# Designing a nanobody against an Enterococcus nucleotidyltransferase family protein

Target sequence: MIYSIEEIQSVIKPVCEAYRIREVYLFGSYARGEADEQSDLDFVVDTVDSKIVSLLDKMAFKNQLENLLDKEIDVILKSSLDNPSNRKRNPFFLKNIQEDMKVIYGAERQVFVN

Starting nanobody, numbered sequentially along the chain: QVQLVETGGGLVQPGGSLRLSCTASGFFFHVFTMNWVRQAPGKGLEWLSGIKPRSGTPYYADSVKGRFTISRDNAKNTLYLQMNSLQPDDTAVYFCAKVDIFIPTGSGQRIVYGYWGQGTQVTVSS

The two are predicted to dock like this:
């Protein structure tokens, strides 16, 4: 089964509220509309002022989403994208993510329509 | 707008069987983990079984493993519980519930449900 963006939004919303997540972005094959049944779900998560303050918190959040979506999840912190040293091994990494990124959750209700 | 409606409860003799159904509407049933829970007279809620949305992987509490079978039909937005070898201590109101959150605890996890049905009464009595 291949999730629609609306289906992903419906599953993650209560988790994002419980963790006080600021924003979540989808990237990768799901964001590009190129996902197949084997594709992972790839998220960028803005954790500013959230309950995610440690590596343990990040792992718990990731495991939560994997359990609920019944699917492998990749979670990248938005702060990690803003760190210049993370580009050292893949010079296009940040550009590719930024070009794909599609906001799917925001505490201010500024998500894409449907 | 969200509705969960349980049916199939009733009076049954010890050793008997019942099949519960839960019809869902108003949400994307096929993408959520769904649970059966029960509340016996004078007791709290007891988790019985769950089923994952994609894999259909079932999970059971030890108290019902081998006797109860959870299943789902995503095309019909329906959750099922086949209950066999019923005993008087299975007497309870049975609820289906949509899982919103698994919260880790030191000894396991706590489940937060977004929506519940009204429940269906199961009475096991001679």
């Amino acid at each position: 089964m291949i999730y629609s963006i609306e289906e992903i939004q419906s599953v993650i919303k209560p988790v994002c509220e419980a963790y006080r997540i600021r924003e979540v972005y989808l990237f990768g094959s799901y964001a590009r509309g190129e996902a197949d049944e084997q594709s992972d779900l790839d998220f960028v998560v803005d954790t500013v002022d959230s309950k995610i303050v440690s590596l343990l918190d990040k792992m718990a959040f990731k495991n939560q989403l994997e359990n609920l979506l019944d699917k492998e999840i990749d979670v990248i912190l938005k702060s990690s994208l803003d760190n210049p040293s993370n580009r050292k091994r893949n010079p296009f990494f940040l550009k590719n993510i930024q070009e794909d990124m599609k906001v799917i959750y925001g505490a201010e209700r500024q998500v894409f329509v449907n | 707008q969200v509705q969960l409606v349980e049916t199939g409860g009733g009076l049954v003799q010890p050793g008997g069987s019942l099949r519960l159904s839960c019809t869902a509407s108003g949400f994307f049933f096929h993408v959520f983990t769904m649970n059966w829970v029960r509340q016996a007279p004078g007791k709290g809620l007891e988790w019985l079984s769950g089923i994952k949305p994609r894999s259909g992987t079932p999970y059971y509490a030890d108290s019902v493993k081998g006797r109860f079978t959870i299943s789902r039909d995503n095309a019909k937005n329906t959750l099922y519980l086949q209950m066999n070898s019923l005993q008087p201590d299975d007497t309870a109101v049975y609820f289906c519930a949509k899982v919103d959150i698994f919260i880790p605890t030191g000894s396991g996890q706590r489940i937060v449900y977004g929506y519940w049905g009204q429940g269906t009464q199961v009475t096991v009595s001679s």

All structures and binding effects described here are predicted by computation, and none has been measured in a laboratory.

## Round 1: Ile101Leu

What happens when isoleucine in the binder's CDR3 becomes its isomer, leucine?

Prediction: Ile101Leu is expected to help. Ile101 rests against target Pro14 and Val15, whereas leucine touches them lightly and also brushes Ala18, Gln64 and Leu68. Leucine branches farther from the backbone, which may suit the space between these helical residues. This design becomes the reference, the best so far, on which new swaps are made and judged.

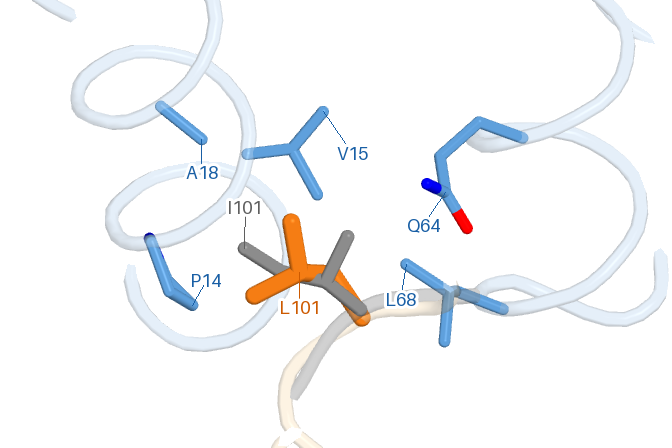
Ile101Leu, with the old side chain in gray, the new one in orange, and target Pro14, Val15, Ala18, Gln64 and Leu68 in blue. Only one of the repeated predictions is pictured each time, with dashes for its possible hydrogen bonds; some don't hold up in repeat predictions, and the text doesn't count them.

## Round 2: Gly26Gln/Val31His

How does CDR1 respond to two larger, polar residues?

Prediction: Gly26Gln/Val31His is a far poorer predicted binder. In the reference, Gly26 has no consistent target contact, while Val31 sits against target Tyr3, Glu7 and Val11. The variant cannot be placed reliably on the target. Histidine may crowd the valine's site, but the effects of the two swaps cannot be separated. Neither is kept.

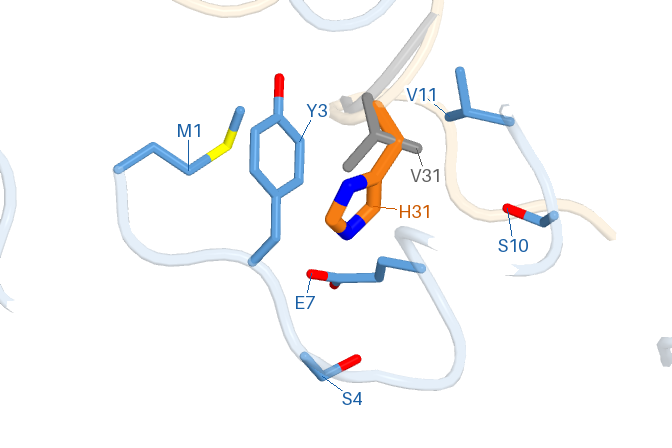
Val31His, overlaid on the reference pose near target Met1, Tyr3, Glu7 and Val11.

## Round 3: Val99Ile

Does one extra carbon matter at this CDR3 position?

Prediction: With Val99Ile, predicted affinity is much lower. Val99 only grazes target Leu68, and the variant's binding position is uncertain. So slight a contact does not explain so large a loss. Valine stays.

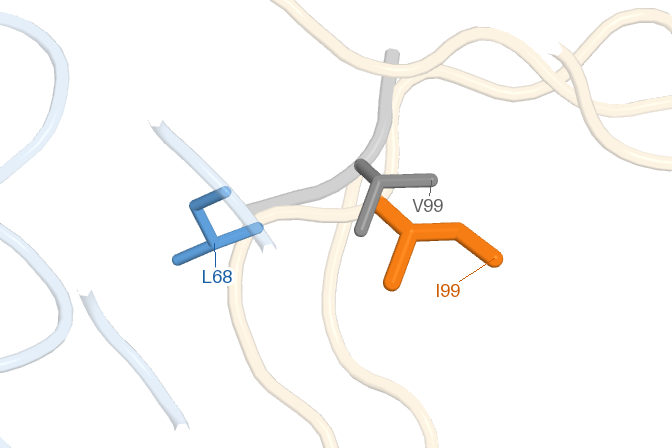
Val99Ile beside target Leu68.

## Round 4: Arg54Ser/Asp100Glu

What follows from shortening a CDR2 side chain while lengthening an acid in CDR3?

Prediction: Arg54Ser/Asp100Glu is expected to hurt badly. Arg54 lies against target Met1 and Asp70, with hydrogen bonding to Asp70 that involves the backbone of each residue. Serine still touches Asp70 but loses that bonding and the reach to Met1. Glu100 meets target Pro14 just as aspartate does. The visible losses are at position 54, though either swap could contribute, and both are dropped.

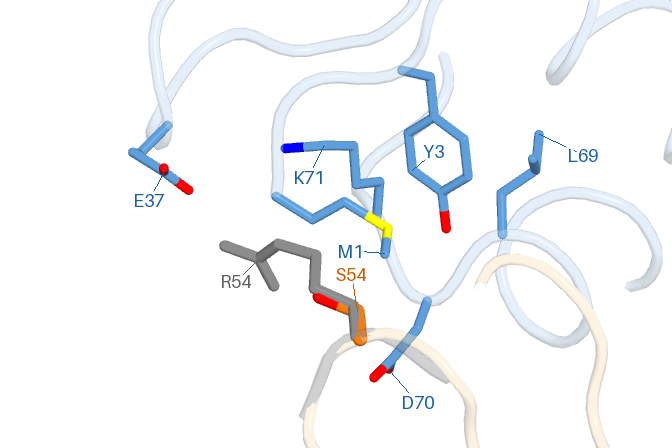
Arg54Ser among target Met1, Tyr3, Asp70 and Lys71.

## Round 5: Asp100Lys

What does reversing the charge at binder position 100 do?

Prediction: The modelled interaction gets weaker with Asp100Lys. Both residues lean on target Pro14. Elsewhere, binder His30 gains contact with target Met1, and binder Lys52 gains a hydrogen bond to the backbone of target Asn67. These additions leave the decline unexplained, and they show that extra contacts need not mean a better design. The reference is unchanged.

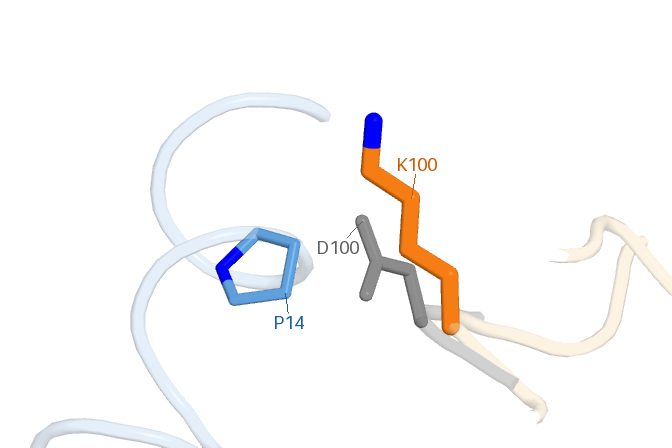
Asp100Lys next to target Pro14.

## Round 6: Asp100Thr

How does a small, neutral residue fare in the same place?

Prediction: Asp100Thr is predicted to be harmful. Threonine preserves the contact with target Pro14, and binder Lys52 again bonds to the backbone of target Asn67. Since lysine and threonine both remove a negative charge, that charge may matter, although the contacts reveal no partner for it. Aspartate is retained.

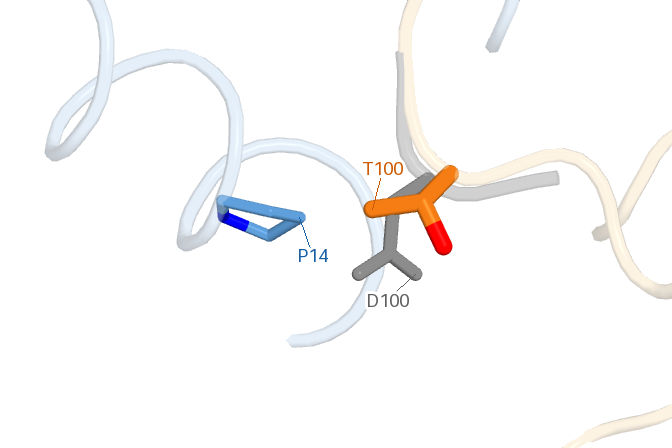
Asp100Thr next to target Pro14.

## Round 7: Phe102Ser

What if an aromatic ring in CDR3 gives way to a small hydroxyl side chain?

Prediction: Phe102Ser lowers predicted affinity. Phe102 lies against target Asn67 and Leu68, and its backbone forms a hydrogen bond to Gln64. Serine keeps the bond but loses the other contacts. The ring probably contributes by covering nonpolar surface on this target helix, which serine is too small to do. The swap is set aside.

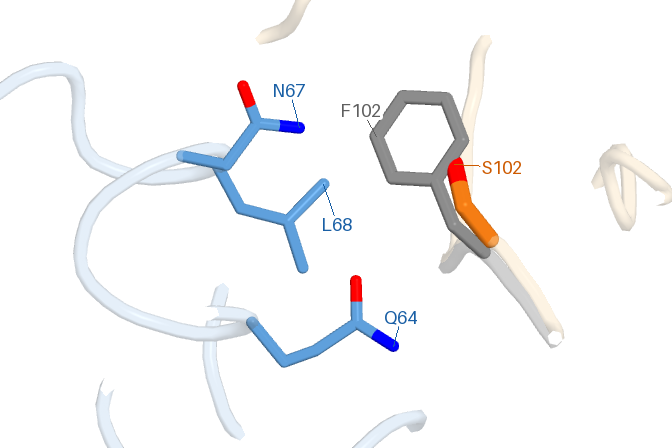
Phe102Ser with target Gln64, Asn67 and Leu68.

## Round 8: Val31Trp

What is the effect of the largest aromatic side chain at CDR1 position 31?

Prediction: Val31Trp makes the modelled interaction much weaker. Valine nestles against target Tyr3, Glu7 and Val11, but with tryptophan no dependable arrangement of the complex emerges. Together with the histidine variant in round 2, this suggests a site with little spare room, even for a hydrophobic ring. Val31 remains.

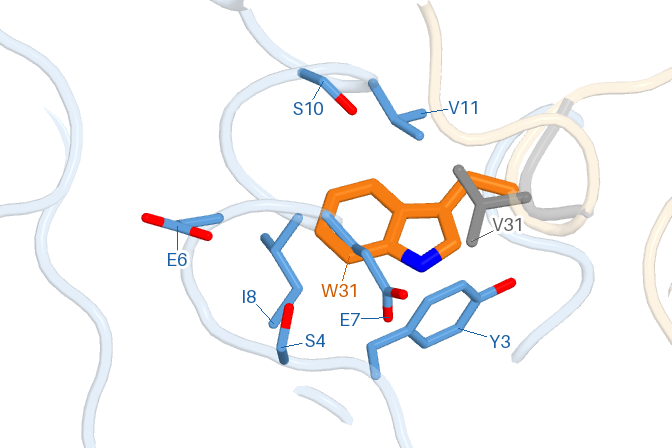
Val31Trp, overlaid on the reference pose near target Tyr3, Glu7, Ile8 and Val11.

## Round 9: Lys52Ala/Arg54Tyr

How does CDR2 behave when two positive residues become neutral?

Prediction: Lys52Ala/Arg54Tyr is predicted to be very harmful. Lys52 touches target Asp70, while alanine finds no lasting partner. Tyr54 reaches target Met1 and Tyr3 but gives up arginine's contact and hydrogen bonding with Asp70. Binder Pro53 and Ser55 lose their hold on Asp70 too. The loop's release of this residue is a likely cause, though it cannot be assigned to either swap alone. Both are discarded.

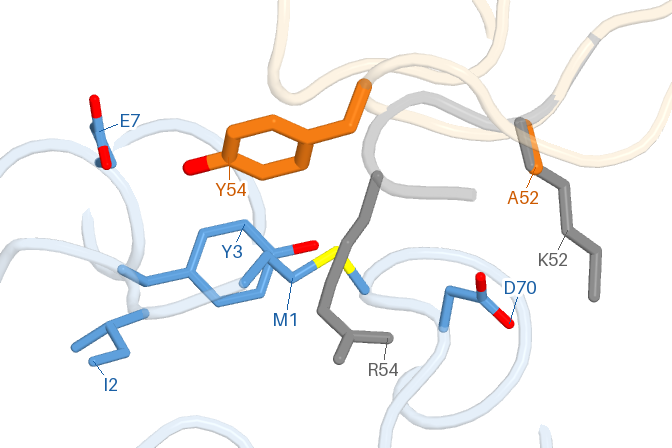
Lys52Ala/Arg54Tyr near target Met1, Tyr3 and Asp70, with the old binder overlaid on the new pose.

## Round 10: Leu101Thr

What comes of making CDR3 position 101 smaller and more polar?

Prediction: Predicted affinity is far lower with Leu101Thr. Threonine forms a hydrogen bond to target Gln64 in place of leucine's light contacts with Pro14, Val15, Ala18, Gln64 and Leu68. This patch is mostly nonpolar, so the bond seems a poor trade for broad hydrophobic coverage. Leucine is kept.

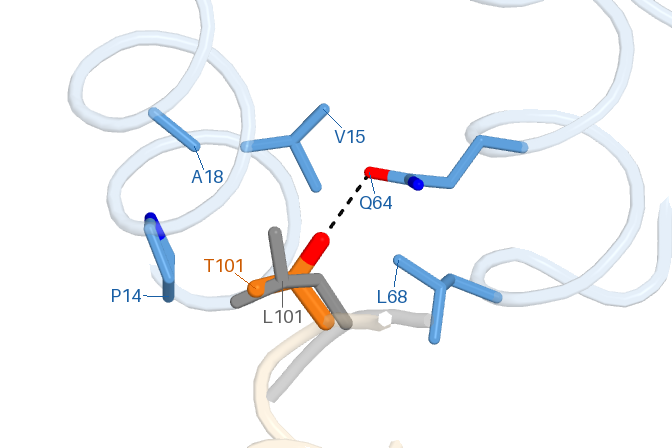
Leu101Thr among target Pro14, Val15, Ala18, Gln64 and Leu68.

## Round 11: Gly26Asp/Asp100Leu

What happens when CDR1 gains an acid and CDR3 trades one for leucine?

Prediction: Gly26Asp/Asp100Leu is a poorer predicted binder. Position 26 has no regular target partner before or after. Leu100 maintains the contact with target Pro14, and binder Leu101 settles against target Ala18. Nothing here accounts for the drop, which fits the other replacements of Asp100 but could also involve Gly26Asp. The reference stands.

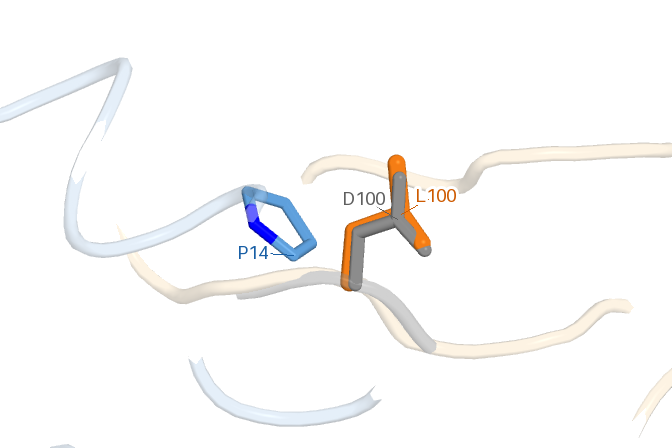
Asp100Leu beside target Pro14.

## Round 12: Lys52His

How does histidine compare with lysine at CDR2 position 52?

Prediction: Lys52His is expected to hurt. Both side chains touch target Asp70, so the partner is unchanged. Histidine is shorter and usually neutral, and it probably complements this acid less well than a flexible, positive lysine. Lys52 stays.

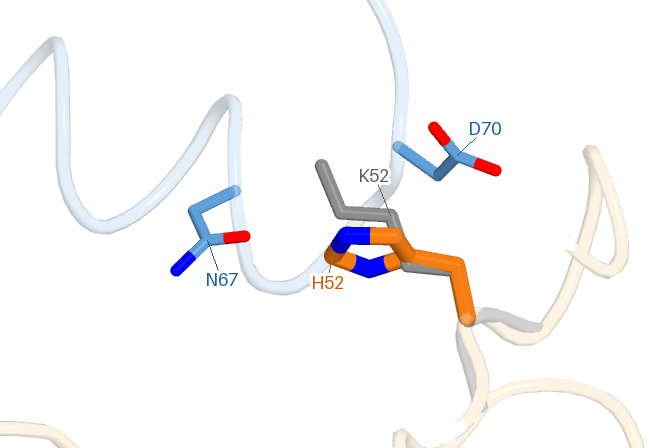
Lys52His with target Asn67 and Asp70.

## Round 13: Phe28Asp

What does an acid do in place of this CDR1 aromatic ring?

Prediction: The modelled interaction becomes far weaker with Phe28Asp. Phe28 lies along a target helix at Glu6, Glu7 and Ser10, whereas the variant has no trustworthy placement. Aspartate removes the ring's broad surface and would put negative charge beside the glutamates, and either effect could contribute. The swap is not adopted.

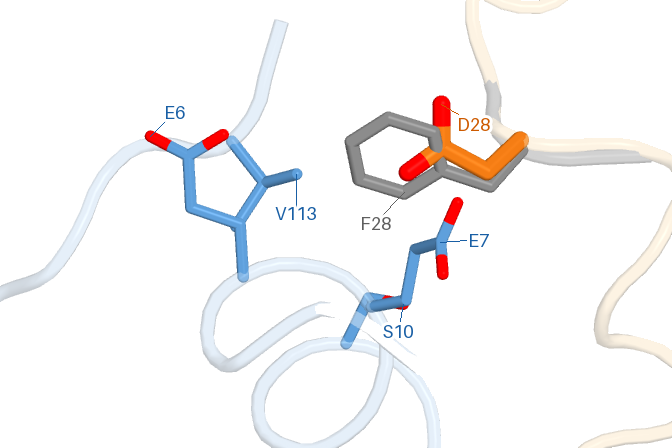
Phe28Asp, overlaid on the reference pose near target Glu6, Glu7 and Ser10.

## Round 14: Phe32His/Phe102Tyr

What if phenylalanines in CDR1 and CDR3 become more polar rings?

Prediction: Phe32His/Phe102Tyr is a better predicted binder. His32 preserves the contacts with target Ser10 and Val11 and adds a hydrogen bond to Ser10. Tyr102 keeps its backbone bond to target Gln64 and its contact with Leu68, and now rests against Gln64 instead of Asn67. Binder His30 also picks up target Met1.

Adding polar groups while keeping the rings plausibly suits these partly polar surfaces, but neither swap can be credited alone. Both enter the new reference.

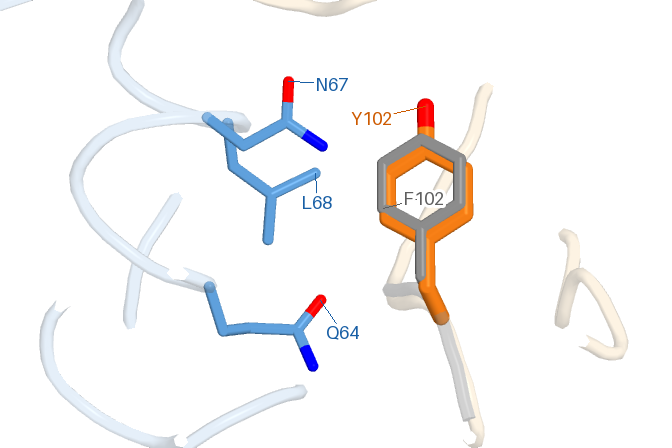
Phe102Tyr with target Gln64, Asn67 and Leu68.

## Round 15: Leu101Ile

How does the original residue at position 101 perform in this new setting?

Prediction: Leu101Ile is expected to hurt considerably. Isoleucine presses on target Val15 and Gln64, while leucine's lighter touch extends to Pro14, Ala18 and Leu68 as well. As in round 1, shape appears to matter: isoleucine and threonine both branch next to the backbone, and both fare worse here. Leu101 is retained.

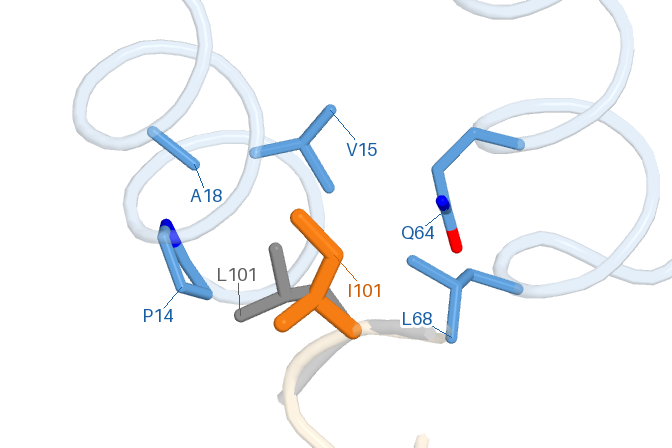
Leu101Ile among target Pro14, Val15, Ala18, Gln64 and Leu68.

## Round 16: Arg54Ile

What does a branched hydrophobic residue do in place of this CDR2 arginine?

Prediction: Predicted affinity is higher with Arg54Ile. Isoleucine keeps the contacts with target Met1 and Asp70, still bonds to Asp70 through its own backbone, and adds contact with Tyr3. Arginine's bond to the Asp70 backbone disappears, as does binder His30's contact with Met1. The gain may come from covering the nonpolar surface of Met1 and Tyr3, and from removing a positive charge near target Lys71. Unlike the tyrosine variant in round 9, this one reaches Tyr3 while holding Asp70. It becomes the reference.

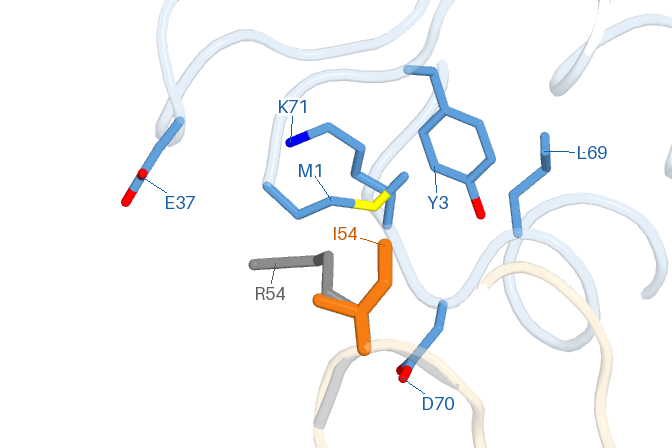
Arg54Ile among target Met1, Tyr3, Asp70 and Lys71.

## Round 17: Gln109Ile

Does a hydrophobic residue farther along CDR3 change anything?

Prediction: Gln109Ile is predicted to be harmless, with affinity about the same. Neither residue makes sustained contact with the target, which probably explains the indifference. The reference keeps Gln109.

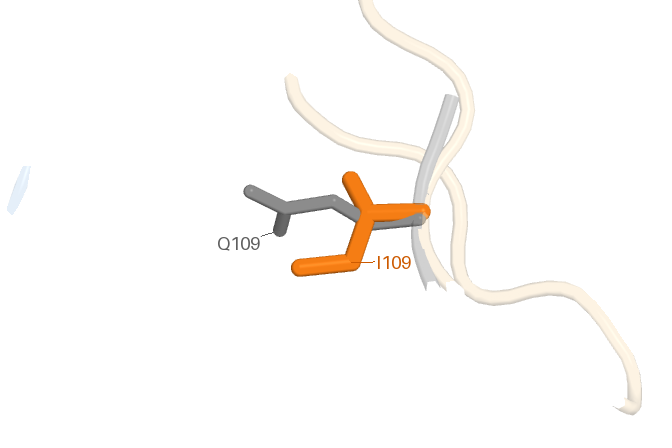
Gln109Ile, with no target residue close enough to be drawn.

## Round 18: Ile54Asn

How does a polar residue of similar size compare at position 54?

Prediction: Ile54Asn weakens the modelled interaction. Asparagine keeps the contact and backbone bond with target Asp70 and adds hydrogen bonds to the backbones of Met1 and Asp70. However, isoleucine's close fit against Met1 and Tyr3 is gone, and binder Val31 also loses Met1. Both residues are neutral, so the comparison suggests that nonpolar coverage is worth more here than extra hydrogen bonds. Isoleucine stays.

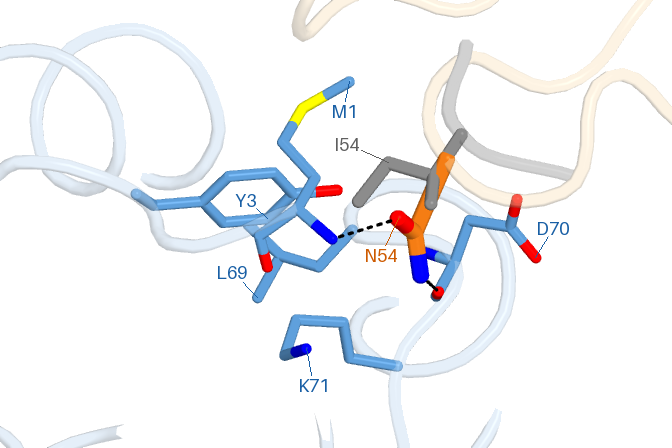
Ile54Asn among target Met1, Tyr3, Asp70 and Lys71.

## The final design: Phe32His/Arg54Ile/Ile101Leu/Phe102Tyr

The best design overall is the reference from round 16. It is a far better predicted binder than the starting nanobody, and its interface is modelled with confidence.

Final sequence: QVQLVETGGGLVQPGGSLRLSCTASGFFFHVHTMNWVRQAPGKGLEWLSGIKPISGTPYYADSVKGRFTISRDNAKNTLYLQMNSLQPDDTAVYFCAKVDLYIPTGSGQRIVYGYWGQGTQVTVSS

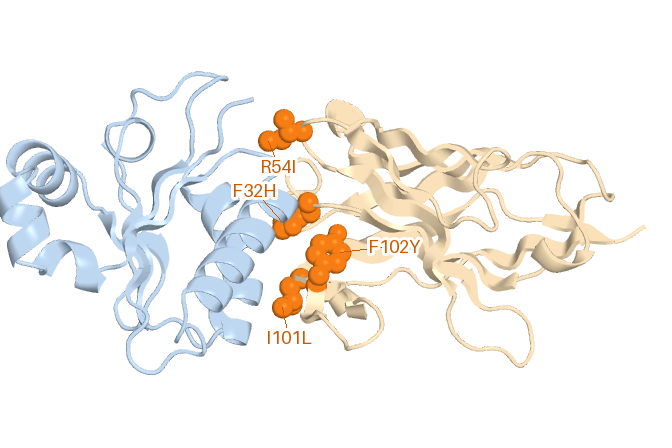
The final complex, with the target in pale blue, the binder in pale orange, and the side chains changed by Phe32His/Arg54Ile/Ile101Leu/Phe102Tyr as orange spheres.

## What this target wants from a binder

Along the target's N-terminal residues and first helix, the predictions favor a CDR1 with an aromatic Phe28 over Glu6, Glu7 and Ser10, and a compact Val31 against Met1, Tyr3, Glu7 and Val11. Binder His30 and His32 supply hydrogen bonds to target Glu7 and Ser10, respectively.

In CDR2, they favor a loop that holds target Asp70 through binder Lys52, Pro53, Ile54 and Ser55. Position 52 does best with positive lysine, which also bonds to target Asn67, and position 54 with hydrophobic isoleucine, which covers target Met1 and Tyr3.

In CDR3, they favor keeping Val99, placing Asp100 and Leu101 against target Pro14, and setting a ring at position 102 against target Leu68, with its backbone bonded to Gln64. Tyr102 and His32 are supported only as a pair.

The predictions argue against bulk at binder positions 31 and 99, an acid at 28, replacing Asp100, branching next to the backbone at 101, and removing the ring at 102. At positions 54 and 101 especially, they favor a well-shaped nonpolar side chain over a polar one that adds hydrogen bonds.